# Design review: an antibody Fv against a PqqD family protein

The target is a PqqD family protein from Bacteroidales, possibly a single domain of it.

Target sequence: MKIDNNYKLRDIAGECIVVNQGTEQVSMTRIISLNESARTLYEALQGKDFETEDAAKVLVDTYQISQEQALTDAAKWISGLQKCGIIE

Starting design: VH: QVQLVQSGAEVKKPGSSVKVSCKASGGTLYDARISWVRQAPGQGLEYLGYIITLRGTTRYNQKFKGRVTITADKSTSTAYMELSSLRSEDTAVYYCARNGDNLEIHTPFAYWGQGTMVTVSS VL: DVVMTQSPLSLPVTLGQPASISCRSSQSLELLPNNYNLYWFQQRPGQSPRRLIYKASNRSSGVPDRFSGSGSGTDFTLKISRVEAEDVGVYYCMQSRQFPYTFGQGTKLEIK

In silico complex, binder last:
């Protein structure tokens, strides 16, 4: 799976926001804000083909959390961004 | 389901300190924003500050500068708020609140604790 | 600090009728075009606050669809299409565009 290249991160008012780069205006009906671990996944995996296990490894390596927690969080991150069309 | 369970009611004398706990269950506290809000009897809501648990970053409402301290222990999934130099005006219910998960990341106050009554009297 | 002003402060309503609560901020709450850091909370008697609306117009999970939020810039509205007995309580708006986060004074909704 891949992150759609049209979506980029912006830092605004202390929030990390996913923005569609292909328009001057945000075309989504709502804003997707990322916490720090979700941002880490986005930055590590953008431009790459990956699976859930690859995302989980990023979390384990960066935050020294359990494999079980990392897989759970990676699956939530993937599912949420697929639902919005950001991960294809 | 994330649940926030707070410590019990406290009665304090002026000039003392209080430390209220907020334990998270049904979710992780390793990367959360935990906010603290108070409500004096019959009054509205007042924001104290927050902690971002991943790095321990805190931010305090300047109204409480020097009196409020917010901490977290990720190993016990518990956040704490300590208010020092208590005055009668600090009598209030103190709430913790957590941001939402998934696509609601950084949406404030998605989950609330039950509240902790702190009474400051002589 | 951003001042949040609610109107009315007391709102008696007949069961089954609509209700509308206004919230005005002293500064724009726009984060990005058509995105506002404005939130609505309900506090039933004796309970913790509960989030109803996030980012001005999005209903939180489990919130009945009779609740809706709208507005832009500095002017926002919470609407209840048909008031039910369980809607009694105090409603607060809040902004998170600028720290410290600030709440409106609250609007007490009562059944006539």
């Amino acid at each position: 799976m891949k992150i759609d290249n049209n979506y980029k991160l912006r830092d605004i008012a202390g929030e990390c926001i996913v923005v569609n780069q292909g328009t001057e205006q945000v075309s989504m009906t709502r804003i997707i804000s990322l916490n720090e671990s979700a941002r880490t996944l986005y930055e590590a995996l953008q431009g790459k083909d990956f699976e859930t296990e690859d995302a989980a490894k990023v979390l384990v390596d960066t935050y020294q959390i359990s494999q079980e927690q990392a897989l759970t969080d990676a699956a939530k991150w993937i599912s949420g961004l697929q639902k919005c069309g950001i991960i294809e | 389901q994330v649940q926030l369970v707070q410590s019990g009611a406290e009665v304090k004398k002026p000039g003392s300190s209080v430390k209220v706990s907020c334990k998270a269950s049904g979710g992780t506290l390793y990367d959360a924003r935990i906010s603290w809000v108070r409500q004096a009897p019959g009054q509205g809501l007042e924001y104290l500050g927050y902690i971002i648990t991943l790095r321990g970053t805190t931010r305090y409402n300047q109204k409480f500068k020097g009196r409020v301290t917010i901490t977290a222990d990720k190993s016990t999934s518990t956040a704490y708020m300590e208010l020092s130099s208590l005055r009668s005006e600090d009598t209030a219910v103190y709430y913790c609140a957590r941001n939402g998960d998934n696509l609601e990341i950084h949406t404030p106050f998605a989950y609330w604790g039950q509240g902790t009554m702190v009474t400051v009297s002589s | 600090d951003v001042v949040m002003t609610q109107s009315p402060l007391s709102l008696p309503v007949t069961l089954g009728q609509p209700a509308s609560i206004s919230c005005r901020s002293s500064q724009s709450l726009e984060l990005l075009p058509n995105n506002y850091n404005l939130y609505w909370f309900q506090q039933r008697p004796g309970q913790s606050p509960r989030r109803l609306i996030y980012k001005a117009s999005n209903r939180s999970s489990g919130v009945p669809d009779r609740f809706s939020g709208s507005g832009s810039g500095t002017d926002f509205t919470l609407k209840i299409s048909r008031v039910e007995a369980e809607d009694v309580g105090v409603y607060y708006c809040m902004q998170s565009r600028q720290f410290p986060y600030t709440f409106g004074q609250g609007t007490k909704l009562e059944i006539k």

Binder residues are marked HC (heavy chain) or LC (light chain), and unmarked residues belong to the target. Numbering runs sequentially along each chain. All structures and binding effects here are computed, not measured.

In the starting design, HC Y30 lies against target I65 and D73, HC D31 hydrogen-bonds to the N35–S37 stretch, and HC R55 forms a salt bridge with E36. CDR-H3 reaches from S33 to the helix bearing K76 and G80. The light chain meets I12, V26 and I31 and makes polar contacts with E15.

## The heavy-chain loops around S33, S37 and D73

The first candidate combines HC H106G and LC Y54R. The histidine rests on target S33, while the framework tyrosine has no consistent contact. Following these mutations, the complex is predicted to be less stable. No reliable pose emerges, so loss of the S33 contact is only a possible cause.

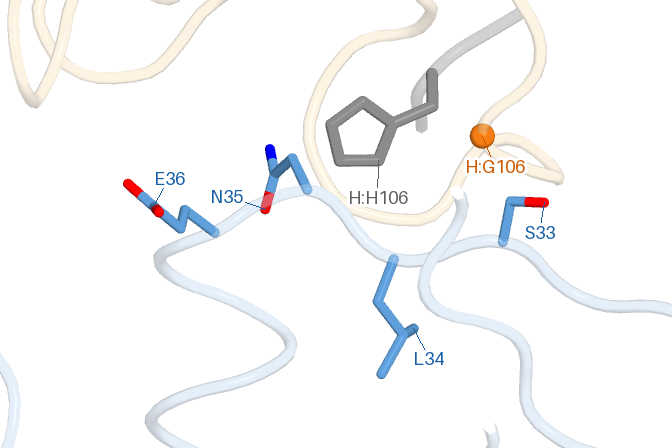
HC H106G near target S33 and N35, with the old side chain gray, the new one orange and target residues blue. Here and below, any dashes link polar atoms that lie close in one sampled model; a bond that most other predictions lack is treated as absent in the text.

HC D31N comes with LC N58Y. The aspartate hydrogen-bonds to target N35, S37 and the backbone of E36 and S37, and LC N58 grazes R30. Predicted binding goes down, and the pose is uncertain. A negative charge often suits the start of a helix, as here, so a neutral amide may serve less well, though neither mutation is tested alone.

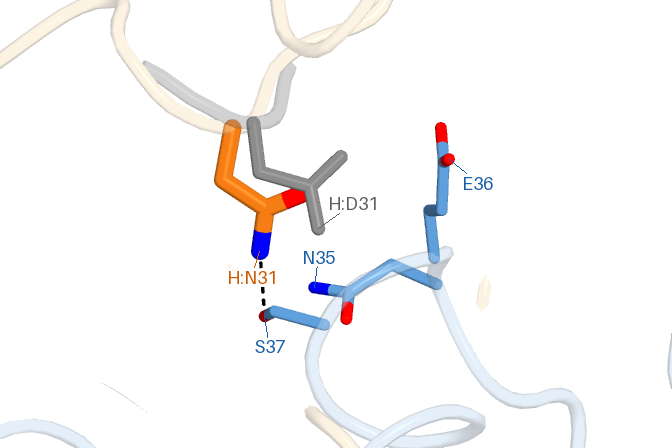
HC D31N beside target N35, E36 and S37.

HC Y30H and LC N37H replace a tyrosine that touches target I65 and hydrogen-bonds to D73, and an asparagine that bonds to E15. Modelled binding after the pair is sharply reduced. There is no dependable pose, but histidine may be too short to stand in for tyrosine.

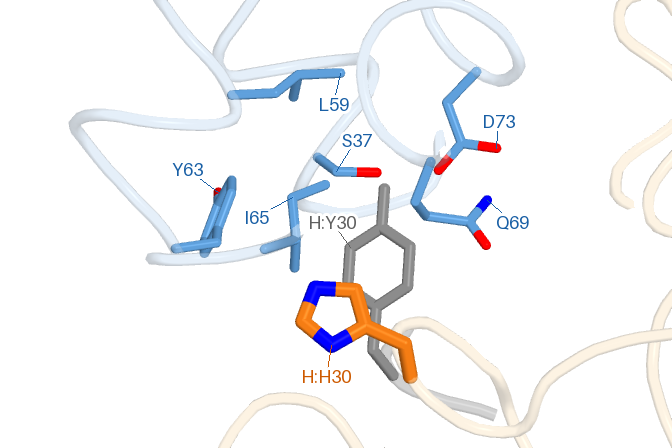
HC Y30H, overlaid on the earlier pose, among target Y63, I65, Q69 and D73.

## CDR-H3 between the S33 strand and the helices

HC N102F alone replaces an asparagine lying against target K76. The predicted complex is about equally stable. The ring reaches A38 and D73, apparently an even trade, and the starting sequence remains the working design.

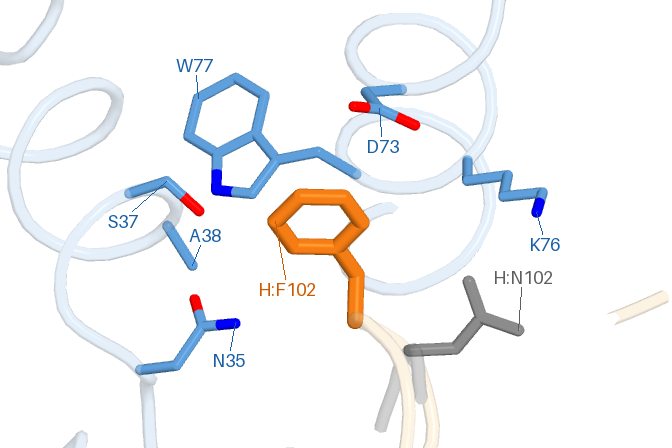
HC N102F near target A38, D73 and K76.

HC N102F returns alongside HC I105F and LC L31K. The old residues touch target K76, L34 and N35, and I12, respectively. Predicted binding goes up, and this becomes the working design. HC F102 now meets A38 and W77, HC F105 only brushes S33, and LC K31 rests on A13, while LC N37 loses its bond to E15. Aromatic packing or a positive charge near E15 may help, but the gain belongs to the set.

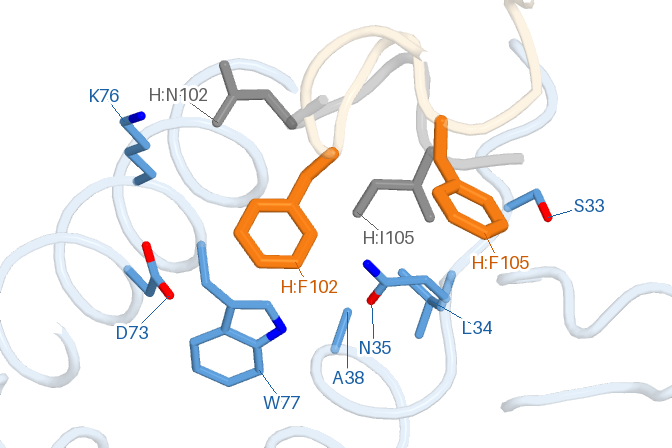
HC N102F and HC I105F with target S33, N35, A38 and W77.

HC H106K changes a histidine that now touches target E15 and hydrogen-bonds to S33. Computed binding after the mutation is essentially unchanged, and it is not kept. Lysine contacts S33 without the hydrogen bond, suggesting that the bond is dispensable.

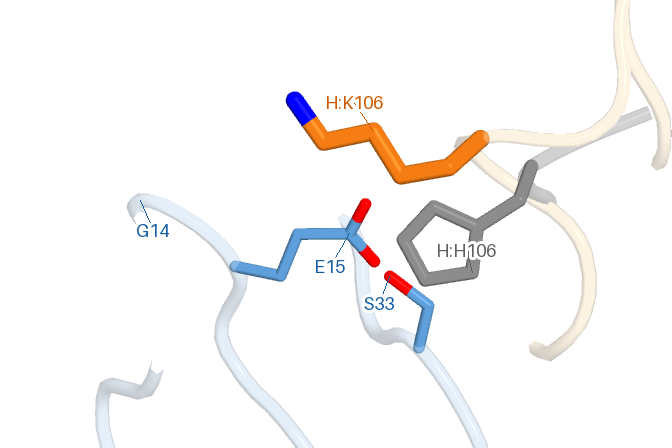
HC H106K beside target E15 and S33.

The next candidate carries HC T28L, HC L54I and HC H106L. The threonine touches target Q69, the leucine E36 and Y63, and the histidine E15 and S33. Following these mutations, the modelled complex is about as stable, so the working design stands. HC I54 and HC L106 keep the same partners, which may explain the tolerance. HC L28 takes up packing against D73 as HC Y30 gives it up.

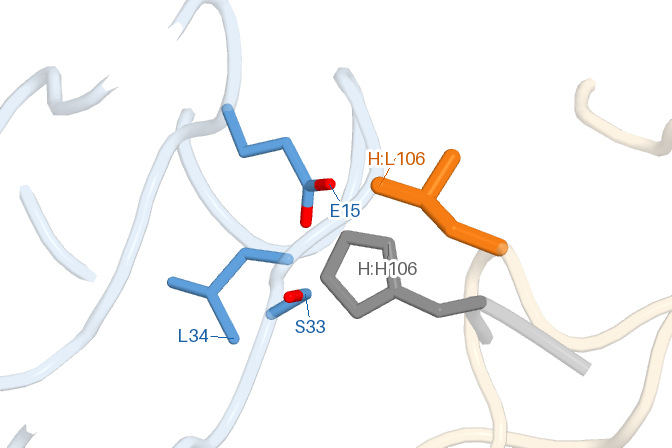
HC H106L with target E15, S33 and L34.

## The surface around N35, E36 and Y63

HC Y30M, HC D31R and HC R55Y replace the hydrogen-bond partners of target D73, N35 and S37 and the salt-bridge partner of E36. Predicted binding drops steeply, with no trustworthy pose. Removing so much polar pairing at once is the likely cause.

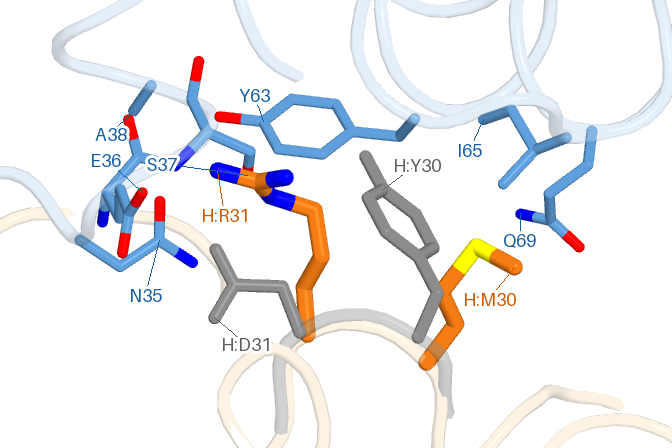
HC D31R and HC Y30M, overlaid on the earlier pose, near target N35, S37, Y63 and I65.

HC L54N and HC F105Y alter a leucine against target E36 and Y63 and a ring that skims S33. Expected binding after the pair is reduced. The tyrosine gains contact with L34 and N35 and a backbone hydrogen bond to S33, but the asparagine leaves Y63 and scarcely reaches E36. The lost nonpolar packing may outweigh the gains.

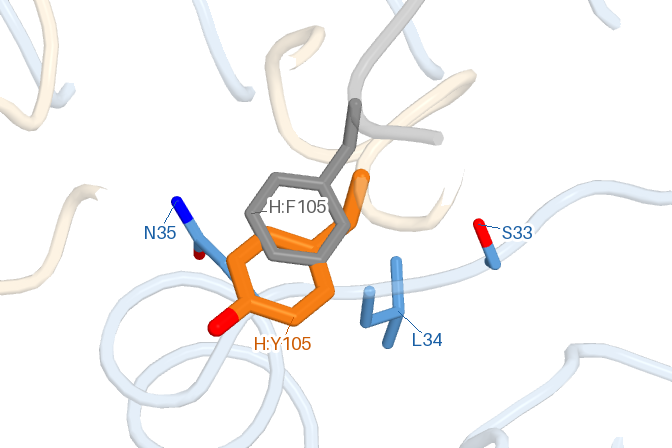
HC F105Y along target S33, L34 and N35.

HC Y30H, HC R55W and HC F102W change the tyrosine bonded to target D73, the arginine paired with E36, and the ring against A38 and W77. The resulting complex is predicted to be far less stable. Its pose is unresolved, leaving both lost polar bonds and excess bulk plausible.

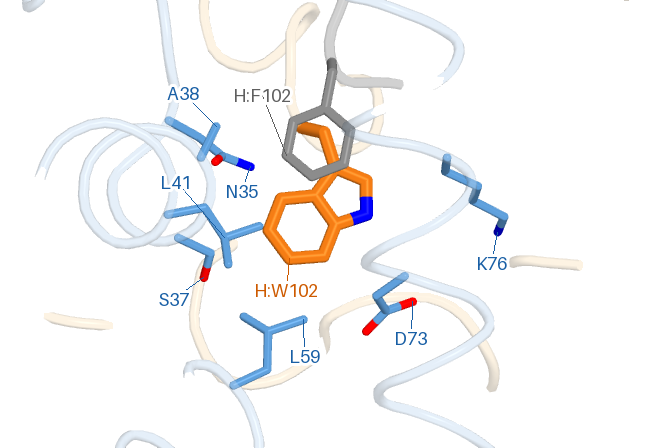
HC F102W among target A38, L41, D73 and K76.

HC D31Y alone replaces the aspartate bonded to target N35 and S37. Computed binding falls a long way. No reliable pose is available, but a large neutral ring probably cannot reproduce the compact carboxylate's hydrogen bonds. The working design is unchanged.

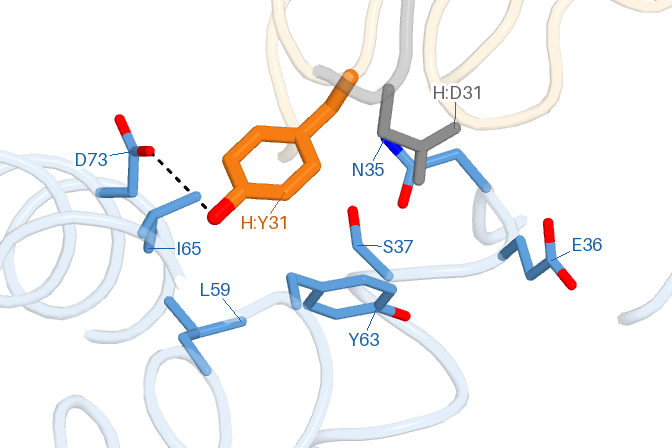
HC D31Y near target N35, S37 and Y63.

## CDR-L1 at I12 and E15, with the heavy-chain contacts

HC T28S and LC L32F change a threonine touching target Q69 and a leucine touching I12 and I31. Predicted binding after the pair is improved, and both enter the working design. The serine keeps Q69 and hydrogen-bonds to D73. The phenylalanine spreads over I12, E15, I17, M28 and I31, and neighbouring LC K31 gains a bond to the A13 backbone. Fuller coverage of this largely nonpolar patch is a plausible reason, though the serine may contribute.

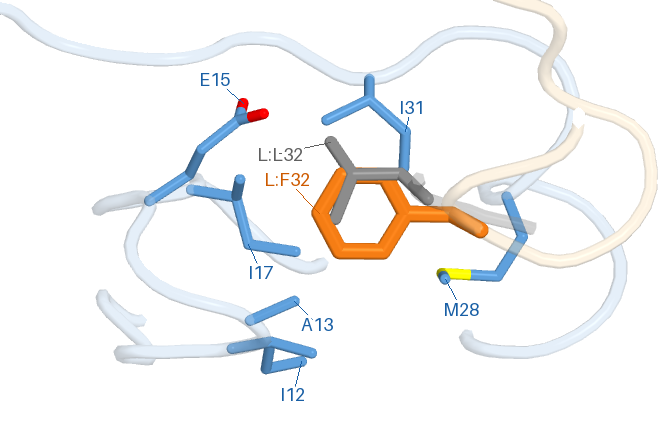
LC L32F with target I12, E15, I17, M28 and I31.

LC F32A trims the ring on that patch to a methyl group. Following this mutation, the modelled complex is less stable. Alanine hardly reaches target I12, which supports a role for the ring's packing, and phenylalanine stays.

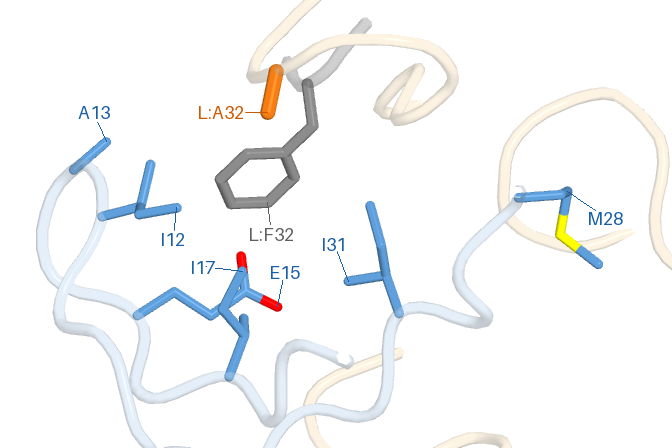
LC F32A facing target I12, I17, M28 and I31.

HC D31Y is now paired with HC H106E. The aspartate bonds to target N35 and S37, and the histidine lies against S33 and N35. Predicted binding goes down sharply, without a settled pose. HC D31Y alone has a similarly large effect, so the glutamate cannot be judged.

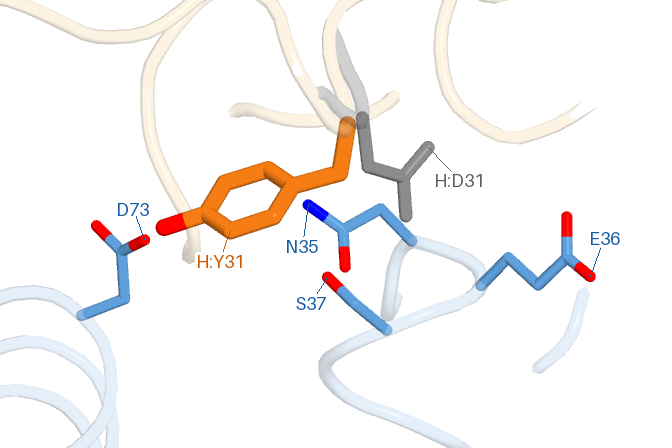
HC D31Y beside target N35, E36, S37 and D73.

HC S28R and LC K31S replace the serine at target Q69 and D73, and a lysine that bonds to the A13 backbone and forms a salt bridge with E15. Computed binding after these mutations is reduced, and neither is kept. The arginine pairs with D73 and LC K55 with E15, but the pose shifts: HC D101 loses its salt bridge to K76, and HC F102 leaves W77. The new charge pairs apparently fail to repay these losses, and either mutation could be responsible.

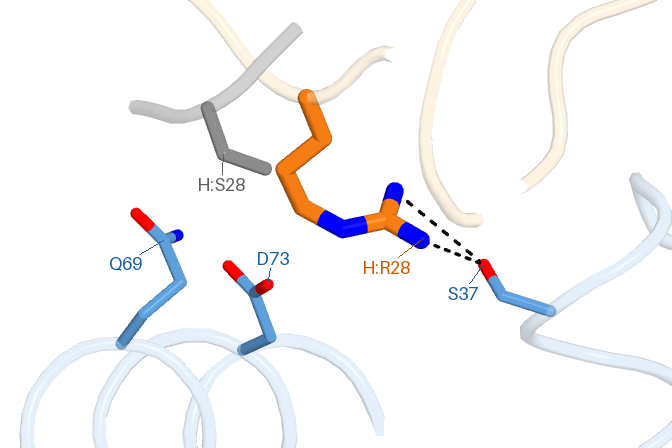
HC S28R near target S37, Q69 and D73.

## CDR-H3 along the K76 helix

HC L103D replaces a leucine resting on target G80. Following this mutation, the complex is predicted to be far more stable, and it becomes the working design. The aspartate lies against K76, HC D101 gains packing there too, and HC H106 gains a hydrogen bond to N35. Extra negative charge beside the lysine probably helps, although HC D103 forms no modelled salt bridge of its own.

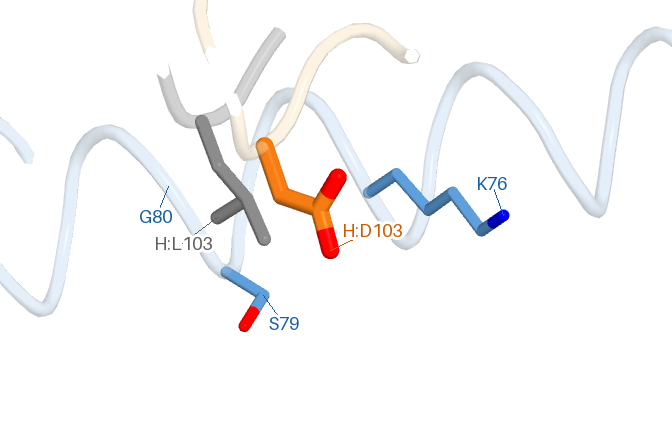
HC L103D beside target K76, S79 and G80.

## The whole interface

The best design carries HC T28S, HC N102F, HC L103D, HC I105F, LC L31K and LC L32F. It is predicted to bind far better than the start, and its interface is modelled with confidence.

Final design: VH: QVQLVQSGAEVKKPGSSVKVSCKASGGSLYDARISWVRQAPGQGLEYLGYIITLRGTTRYNQKFKGRVTITADKSTSTAYMELSSLRSEDTAVYYCARNGDFDEFHTPFAYWGQGTMVTVSS VL: DVVMTQSPLSLPVTLGQPASISCRSSQSLEKFPNNYNLYWFQQRPGQSPRRLIYKASNRSSGVPDRFSGSGSGTDFTLKISRVEAEDVGVYYCMQSRQFPYTFGQGTKLEIK

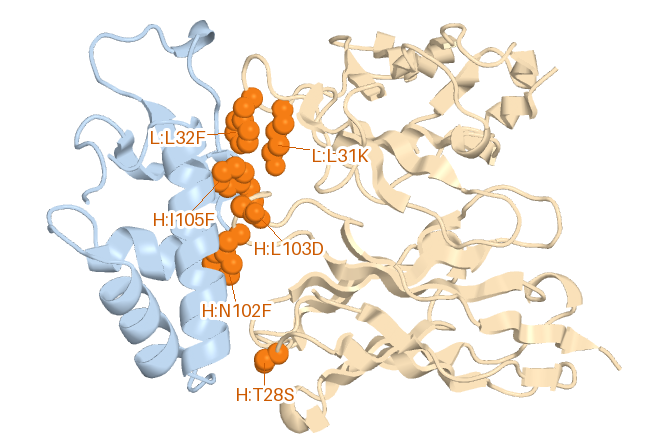
The final complex, with the target pale blue, the binder pale orange and side chains that differ from the start as orange spheres.

The predictions favor aspartate at HC 31 to hydrogen-bond with target N35 and S37, and an acidic CDR-H3, with HC D101 and HC D103 facing K76. They also favor a large nonpolar side chain at LC 32, over I12, I17 and I31. The evidence is most direct for HC 31, HC 103 and LC 32, each tested by a single mutation.

Support is less direct for HC Y30 at D73, HC L54 at Y63, HC R55 at E36 and LC K31 at E15. In the final model, HC F102 sits among A38, L41 and W77, and HC F105 covers I32, G80, L81 and C84, though neither ring is shown to help by itself. HC 106 is more permissive, accepting lysine or leucine in the backgrounds tried.

The predictions argue against a bulky residue at HC 31, a very small one at LC 32, and combinations that strip polar contacts from CDR-H1 and CDR-H2. They also caution against adding a contact at the cost of established ones elsewhere.